The target is a DUF1488 domain-containing protein from Paraburkholderia sp. PGU19, possibly just one domain of it: MAASNELRIMRRGGDLFFNHVYDDTILMIQVTHECLADVFGSEGAPDQDVKTLQANLSAIVKVATEKALRGEASPIRVTVADF

Our starting binder is a nanobody: QVQLVETGGGSVQAGDSLTLSCAASERTDSTIAVGWYRQVPGKEREPVAALYLRTGITNYADSVEGRFTISRDNAKNTMYLRMSSLKPEDTAVYYCAARQRGGGSGSKDYWGQGTQVTVSS

Predicted complex (target, then binder):
């Protein structure tokens, strides 16, 4: 199957979704449109949101894995409130 | 409008430590994040460290993880970058930055003028 080792990002309802492997578990991570704009400075166009997510991936994943460790179920929402 | 002023740059030898300071001219209740970037001539400016102010979350570039620490003194409106185990590859102009919530959608970044760090082998 394909794929690349590259991040596959899906867009739904303005938010971005991707999978991340952590400790042999697959986490589905949802980053809100507002978080991309307000925390990370995206101008809001779809291409800009994807670039912004990729440029800030380490911070986003750090937050999402901490939430998963606290027991939050997938999709793990990363929002303005987490920053 | 906030103004940022970096201090603490200089020339040091590999293995030394150095602490950079970034003073903000005024209180910044709308500030979401503060951080440090660096730039080598001919290359793009790259992120080094970020501190997200509401939660205290920090994030570091892989190349500095474990050696650099970002922190903030709220009472002085000052943030710091403590750099230890410096390497020649850390030679760059270091800029502090603040990201503030904008008046519309999105956010705005503000930058200092930069301070030179030179690490000799």
């Amino acid at each position: 199957m394909a794929a690349s080792n590259e991040l596959r990002i899906m867009r739904r309802g303005g938010d971005l979704f991707f999978n991340h492997v952590y400790d042999d578990t697959i986490l589905m991570i949802q980053v809100t449109h507002e978080c991309l704009a307000d925390v990370f400075g995206s101008e809001g166009a779809p291409d800009q949101d994807v670039k912004t997510l990729q440029a800030n991936l380490s911070a986003i994943v750090k937050v999402a894995t901490e939430k998963a460790l606290r027991g939050e179920a997938s999709p793990i929402r990363v929002t303005v409130a987490d920053f | 409008q906030v103004q940022l002023v970096e201090t603490g740059g200089g020339s040091v030898q590999a293995g030394d430590s150095l602490t950079l300071s970034c003073a903000a001219s005024e209180r910044t209740d709308s500030t979401i994040a503060v951080g440090w970037y660096r730039q080598v001539p001919g290359k793009e400016r790259e992120p080094v460290a970020a501190l997200y102010l509401r939660t205290g979350i920090t994030n570091y570039a892989d190349s500095v993880e474990g050696r650099f620490t970002i922190s903030r003194d709220n009472a002085k409106n000052t943030m710091y970058l403590r750099m230890s185990s410096l390497k020649p590859e850390d030679t760059a102009v270091y800029y502090c930055a603040a990201r503030q919530r904008g008046g519309g959608s999105g956010s705005k970044d503000y930058w200092g003028q930069g301070t030179q760090v030179t690490v000799s082998s």

We number each chain sequentially, without an antibody scheme. The site on the target brings together a stretch from Ala37 to Glu43, a helix bearing Ser58, Ala59 and Lys62, and the tail ending at Phe83. The nanobody meets it with CDR2 and CDR3. Every structure and outcome here is computed, not measured.

## Mutant 1

We begin with the binder's Leu53→Gly and Gly106→Asp. Leu53, in CDR2, has no steady target contact, while Gly106, in CDR3, grazes the target's Ala37, Asp38 and Ser42.

The mutant comes out far behind in the prediction, with no reliable pose. Glycine may loosen CDR2, or aspartate may repel the target's Asp38.

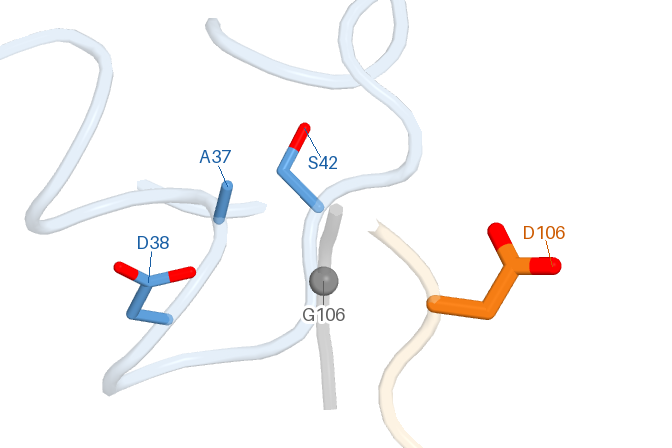
Gly106→Asp near Ala37, Asp38 and Ser42, with the old side chain gray, the new one orange and target residues blue. Only one of the repeated predictions is pictured each time, with dashes for its possible hydrogen bonds; the text goes by what most predictions agree on, which may be fewer bonds.

## Mutant 2

Next come Asn59→Gln and Arg99→Tyr. Asn59, in CDR2, hydrogen-bonds to the target's Ser58 and rests against Ala59. Arg99, in CDR3, bonds to the Val39 backbone and packs against Phe40.

These substitutions are expected to reduce affinity sharply. No convincing complex forms, perhaps because two hydrogen-bonding groups are displaced at once.

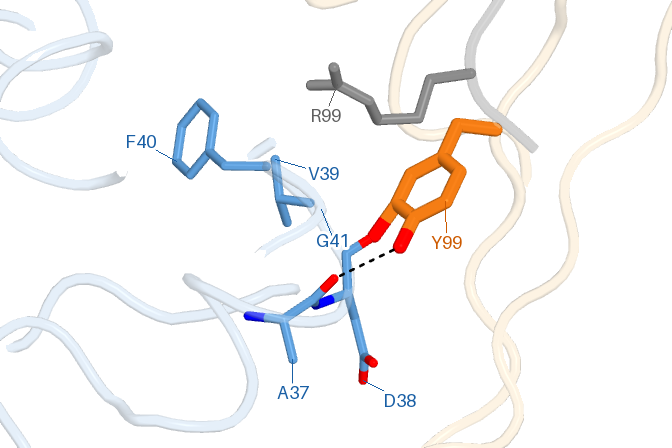
Arg99→Tyr beside target residues Ala37 to Gly41.

## Mutant 3

Now we pair Tyr52→Gln with Gly106→Asn. The CDR2 ring of Tyr52 lies against the target's Val39, Phe40, Ala59 and Phe83; Gly106 makes only glancing contact.

The prediction puts this far behind, and the pose is uncertain. Polar glutamine probably covers that hydrophobic patch poorly, though the asparagine could contribute.

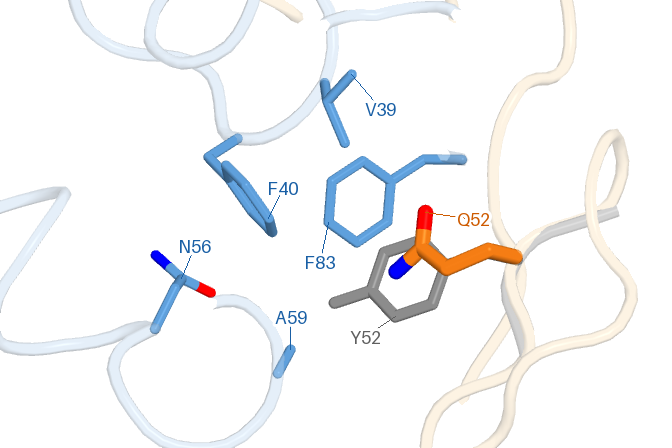
Tyr52→Gln, overlaid on the baseline pose, near Val39, Phe40, Ala59 and Phe83.

## Mutant 4

Here we have Thr55→Tyr and Arg99→Ile. Thr55, in CDR2, leans on the target's Phe83, and Arg99 contacts Val39 and Phe40.

Affinity is expected to fall, and the model finds no dependable placement. Isoleucine lacks arginine's reach and side-chain hydrogen bonding, while tyrosine may crowd the target's tail.

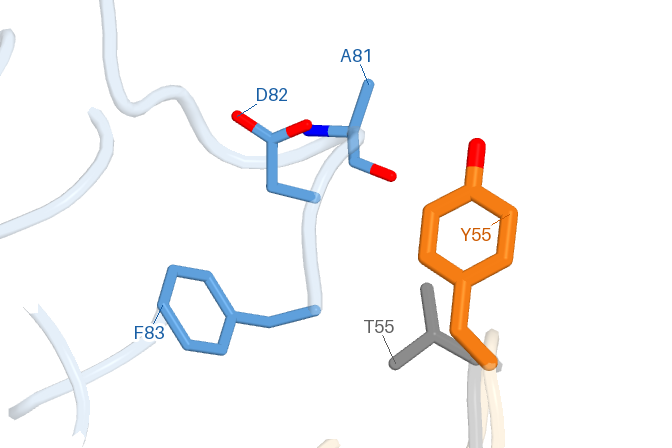
Thr55→Tyr, overlaid on the baseline pose, beside Ala81, Asp82 and Phe83.

## Mutant 5

This mutant combines Tyr52→Leu with Ser107→Tyr. Tyr52 covers the hydrophobic patch, and Ser107, in CDR3, skims the target's Ala37, Asp38, Phe40 and Gly41.

It trails badly in the prediction, without a settled pose. Leucine may be an inadequate replacement for a broad ring, or tyrosine may be too large at 107.

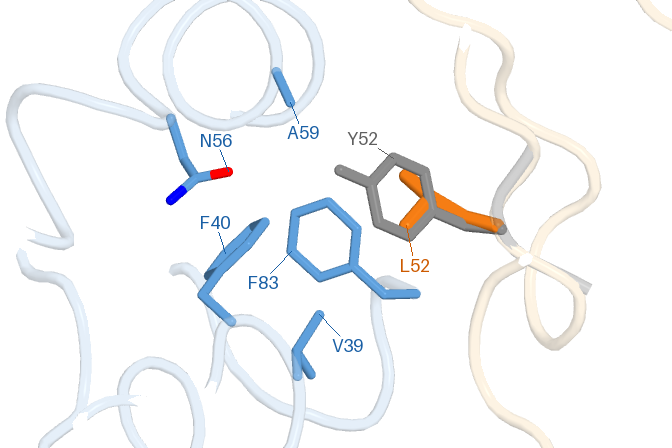
Tyr52→Leu, overlaid on the baseline pose, near Val39, Phe40, Ala59 and Phe83.

## Mutant 6

Take Arg54→Pro alone. This CDR2 arginine bonds to the backbone of the target's Ala81 and packs against Ala81 and Phe83.

We see a large drop in expected affinity and no trustworthy pose. Proline restricts the backbone and lacks an amide hydrogen, which could disrupt how this loop meets the target's tail.

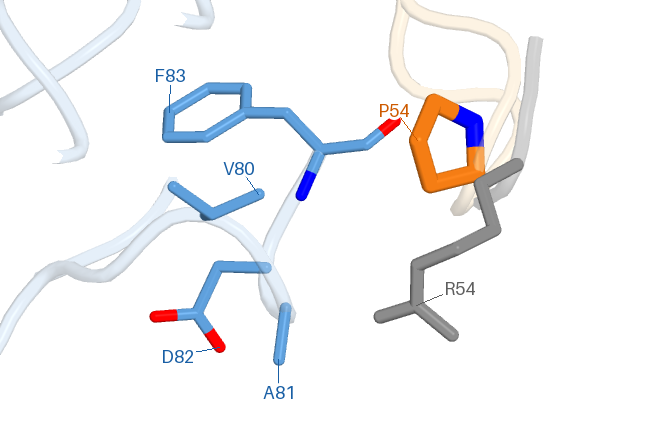
Arg54→Pro, overlaid on the baseline pose, beside Val80 to Phe83.

## Mutant 7

Both substitutions now lie in CDR3: Arg99→Leu and Ser107→Gly. Arg99 engages the target's Val39 and Phe40, while Ser107 lightly touches the same stretch.

The pair comes out far behind in the prediction, with its placement unresolved. Both polar side chains are gone, and either loss might matter.

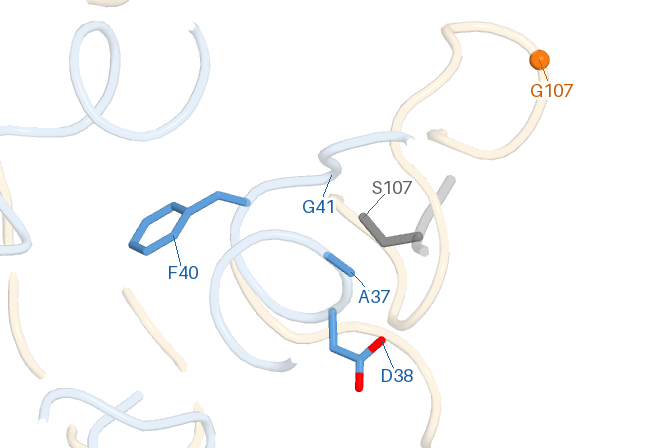
Ser107→Gly, overlaid on the baseline pose, near Ala37, Asp38, Phe40 and Gly41.

## Mutant 8

With Arg54→Gly, we remove the side chain that meets the target's Ala81 and Phe83.

Predicted affinity is essentially unchanged. Gly54 makes a backbone-to-backbone hydrogen bond with Phe83. Set beside proline, this suggests that the backbone matters more here than the side chain. We keep the starting design as the baseline.

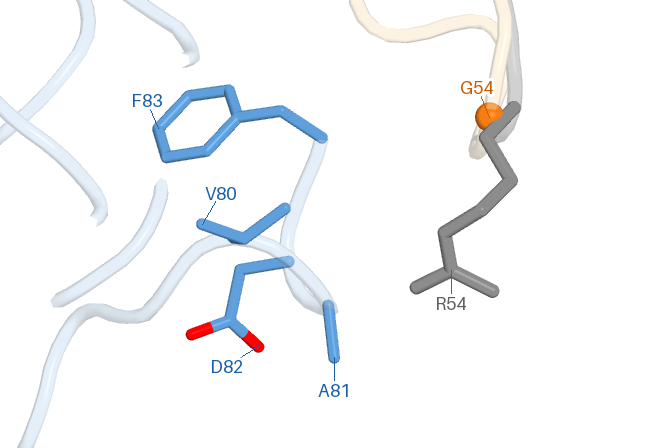
Arg54→Gly beside Val80 to Phe83.

## Mutant 9

Ile32→Val trims one carbon from a CDR1 residue that just brushes the target's Asp38 and Val39.

This comes out ahead in the prediction and becomes the baseline. Val32 now also grazes Phe83, and the binder's Arg101 packs against Asp38. The smaller side chain may let neighboring loops settle differently.

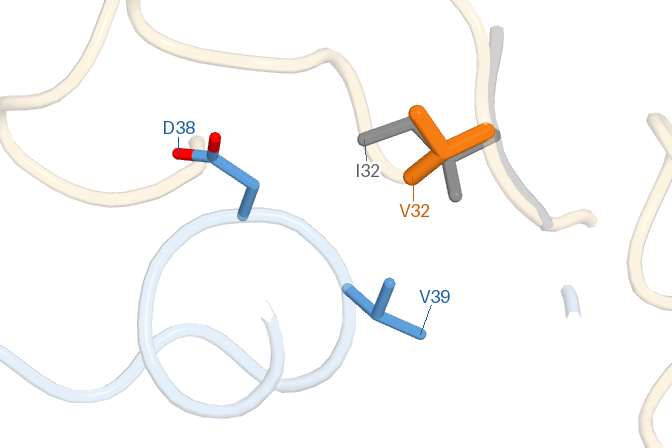
Ile32→Val near Asp38 and Val39.

## Mutant 10

Tyr52→Arg changes only the ring lying against the target's Val39, Phe40, Ala59 and Phe83.

It is expected to reduce affinity greatly, and no credible pose emerges. With position 52 isolated, we can infer that this nonpolar patch prefers the ring to a flexible, charged chain.

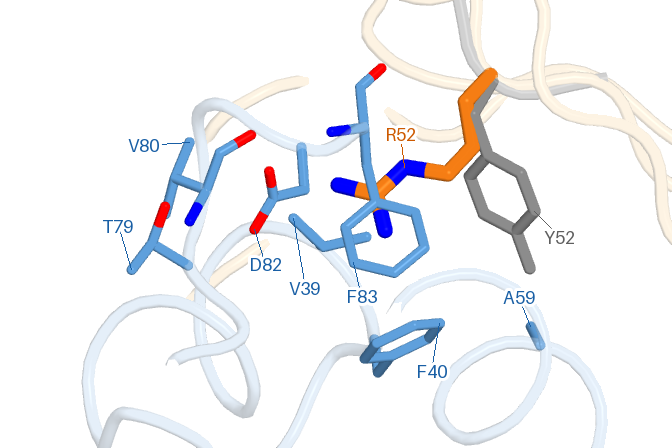
Tyr52→Arg, overlaid on the baseline pose, with Val39, Phe40, Ala59 and Phe83 among its neighbors.

## Mutant 11

Consider Thr55→Lys with Gly106→Ser. In the current baseline, Thr55 packs against the target's Asp82 and Phe83 and bonds to both backbones. Gly106 lightly touches Ala37 and Ser42.

Together they are expected to enhance affinity, and both carry forward. Lys55 keeps the packing and the Phe83 backbone bond but loses the bond to Asp82. Ser106 packs against Ala37 and Gly41, and neighboring Ser107 gains bonds to the Ala37 and Asp38 backbones. The binder's Val32 settles against Val39, while Arg101 leaves Asp38.

Lysine may suit the acidic tail, and serine may steady CDR3, but we cannot divide the credit.

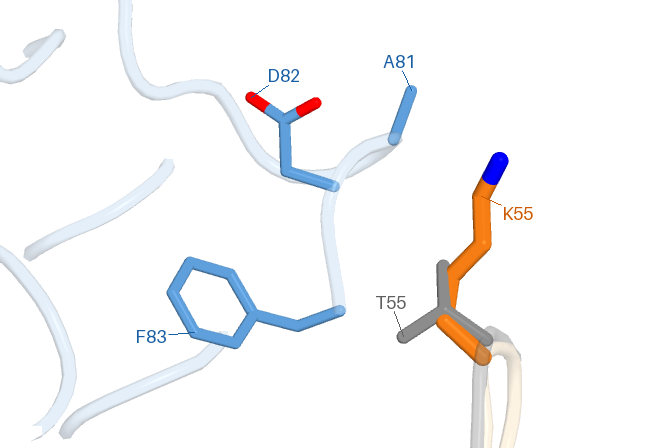
Thr55→Lys beside Ala81, Asp82 and Phe83.

## Mutant 12

We turn to Asn59→Ser and Arg99→Val. Asn59 contacts the target's Ser58 and Ala59; Arg99 contacts Val39 and Phe40.

The prediction leaves this mutant far behind, with no clear docking position. Both replacements are shorter and may fail to reach their partners.

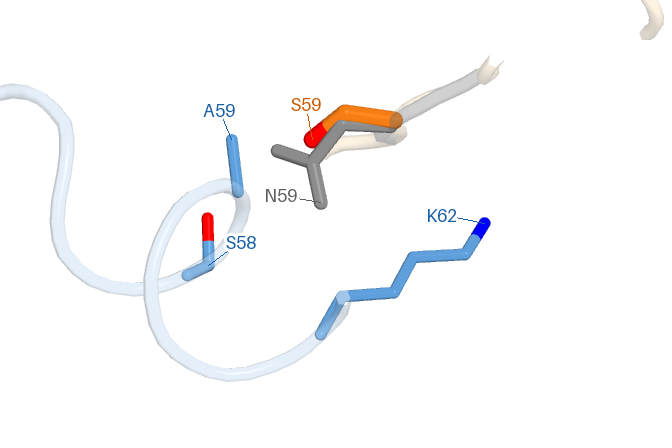
Asn59→Ser, overlaid on the baseline pose, near Ser58, Ala59 and Lys62.

## Mutant 13

Tyr52→Val comes with Gly102→Tyr. Tyr52 sits on the hydrophobic patch, whereas Gly102, in CDR3, has no regular target contact.

Expected affinity falls steeply, and the pose is unreliable. Valine probably leaves much of the patch uncovered, although tyrosine could also disturb CDR3.

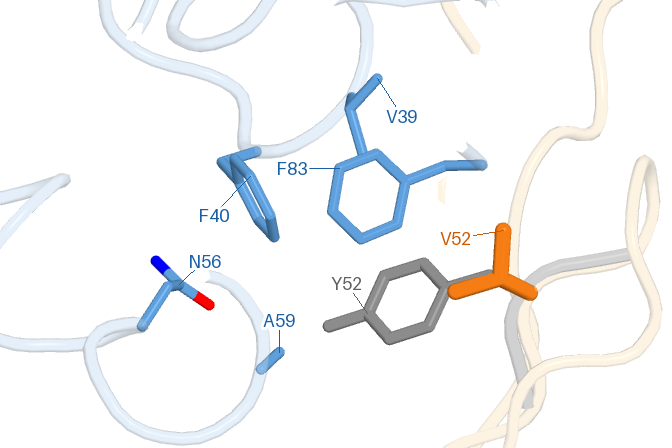
Tyr52→Val, overlaid on the baseline pose, near Val39, Phe40, Ala59 and Phe83.

## Mutant 14

Lys55→Trp replaces the residue that packs against the target's Asp82 and Phe83 and shares a backbone bond with Phe83.

This one comes out behind in the prediction. Trp55 keeps the packing and bonds to the Ala81 backbone, but both 54 and 55 lose their backbone bonds with Phe83, and Tyr52 loses Val39. The binder's Arg101 and Gly102 gain hydrogen bonds, and Val32 shifts from Val39 to Phe83. The bulky ring seems to rearrange the interface at a net cost.

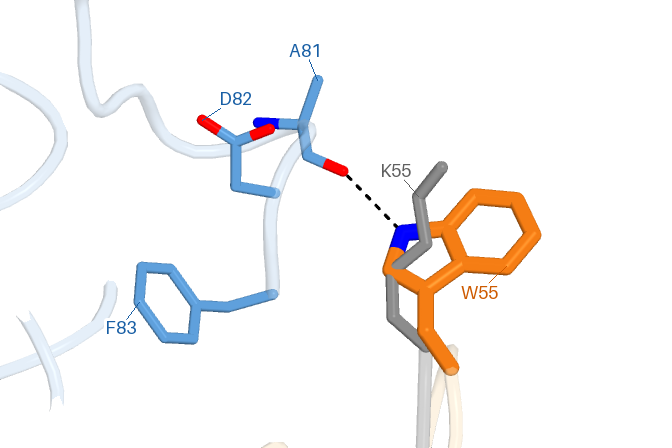
Lys55→Trp beside Ala81, Asp82 and Phe83.

## Mutant 15

Now we try Thr28→Ser in CDR1 and Asp109→Leu in CDR3. Neither original residue touches the target consistently.

The pair is expected to enhance affinity and becomes our baseline. Neither new residue makes steady contact, and the binder's Val32 and Arg99 lose their packing and hydrogen bond, respectively, with Val39. The contacts do not explain the gain.

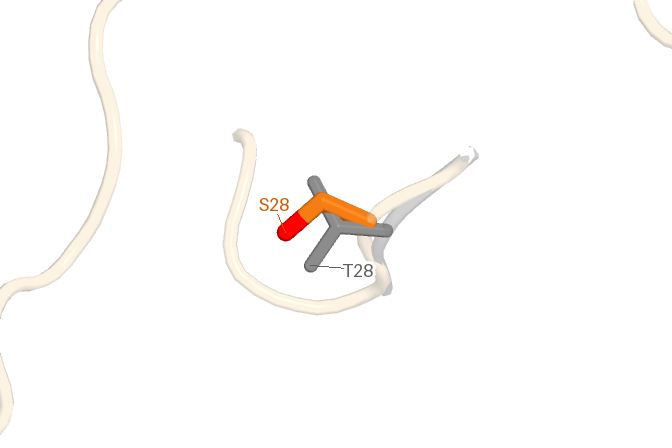
Thr28→Ser, with no target residue close enough to show.

## Mutant 16

Here Lys55→Arg accompanies Asn59→Asp. Lys55 lies against the target's Asp82 and Phe83, while Asn59 bonds to Ser58 and rests on Ala59.

The prediction is about level, so the baseline stays. Both replacements preserve the contacts, and the binder's Ile57 adds packing against Val63. Retaining the charge at 55 and the shape at 59 may be enough.

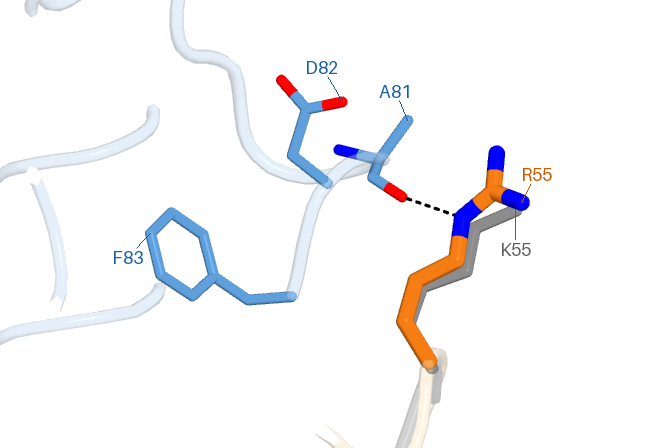
Lys55→Arg beside Ala81, Asp82 and Phe83.

## Mutant 17

Asn59→Gly removes the side chain that bonds to the target's Ser58 and packs against Ser58 and Ala59.

The mutant falls behind in the prediction. Gly59 only skims the helix, and the binder's Arg54 loses its Ala81 packing and Phe83 backbone bond. Val32 regains Val39, Tyr52 bonds to Asn56, and Lys55 bonds to the Ala81 backbone, but these apparently cannot replace the lost contacts.

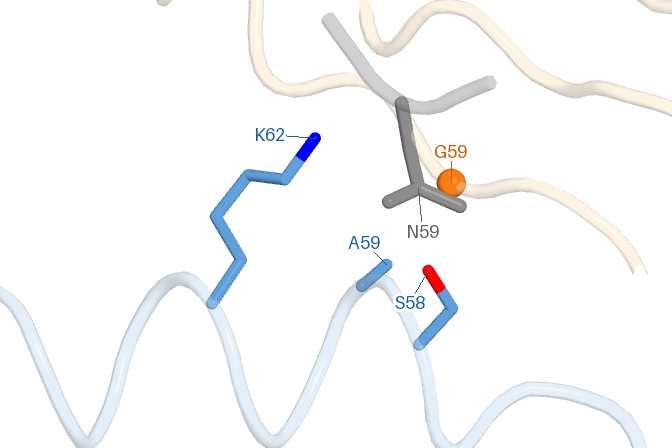
Asn59→Gly near Ser58, Ala59 and Lys62.

## What this target wants

Our best design is mutant 15, carrying Thr28→Ser, Ile32→Val, Thr55→Lys, Gly106→Ser and Asp109→Leu: QVQLVETGGGSVQAGDSLTLSCAASERSDSTVAVGWYRQVPGKEREPVAALYLRKGITNYADSVEGRFTISRDNAKNTMYLRMSSLKPEDTAVYYCAARQRGGGSSSKLYWGQGTQVTVSS

It comes out far ahead of the start in the prediction, with a confidently modelled interface.

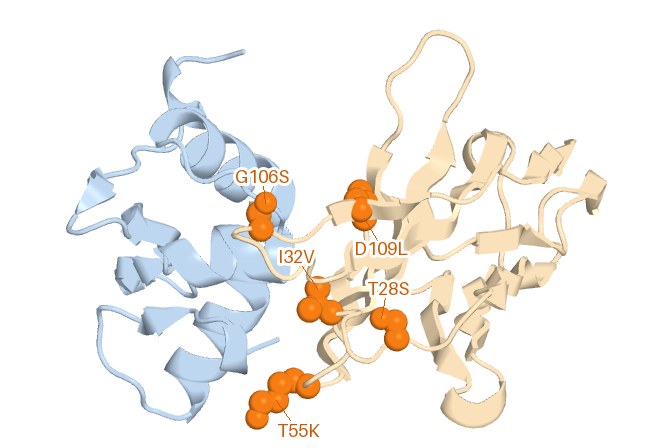
The final complex, with the target pale blue, the binder pale orange and side chains that differ from the start as orange spheres.

In CDR2, the predictions favor tyrosine at 52 over the target's Val39, Phe40, Ala59 and Phe83. They favor backbone bonds from 54 and 55 to Phe83, with arginine or glycine at 54 and a long, positive side chain at 55. Position 59 appears to want asparagine, or perhaps aspartate, bonding to Ser58, while the binder's Thr58 makes a backbone bond to Lys62.

In CDR3, they favor Arg99 against Phe40 and small serines at 106 and 107 along the target's Ala37 to Gly41, though none of these positions is tested alone. Valine is preferred to isoleucine at 32, and Ser28 with Leu109 helps for reasons we cannot see.

The clearest substitutions to avoid are arginine at 52, proline at 54, tryptophan at 55 and glycine at 59. More broadly, every mutant that gives up Tyr52 or Arg99 is predicted to bind less well.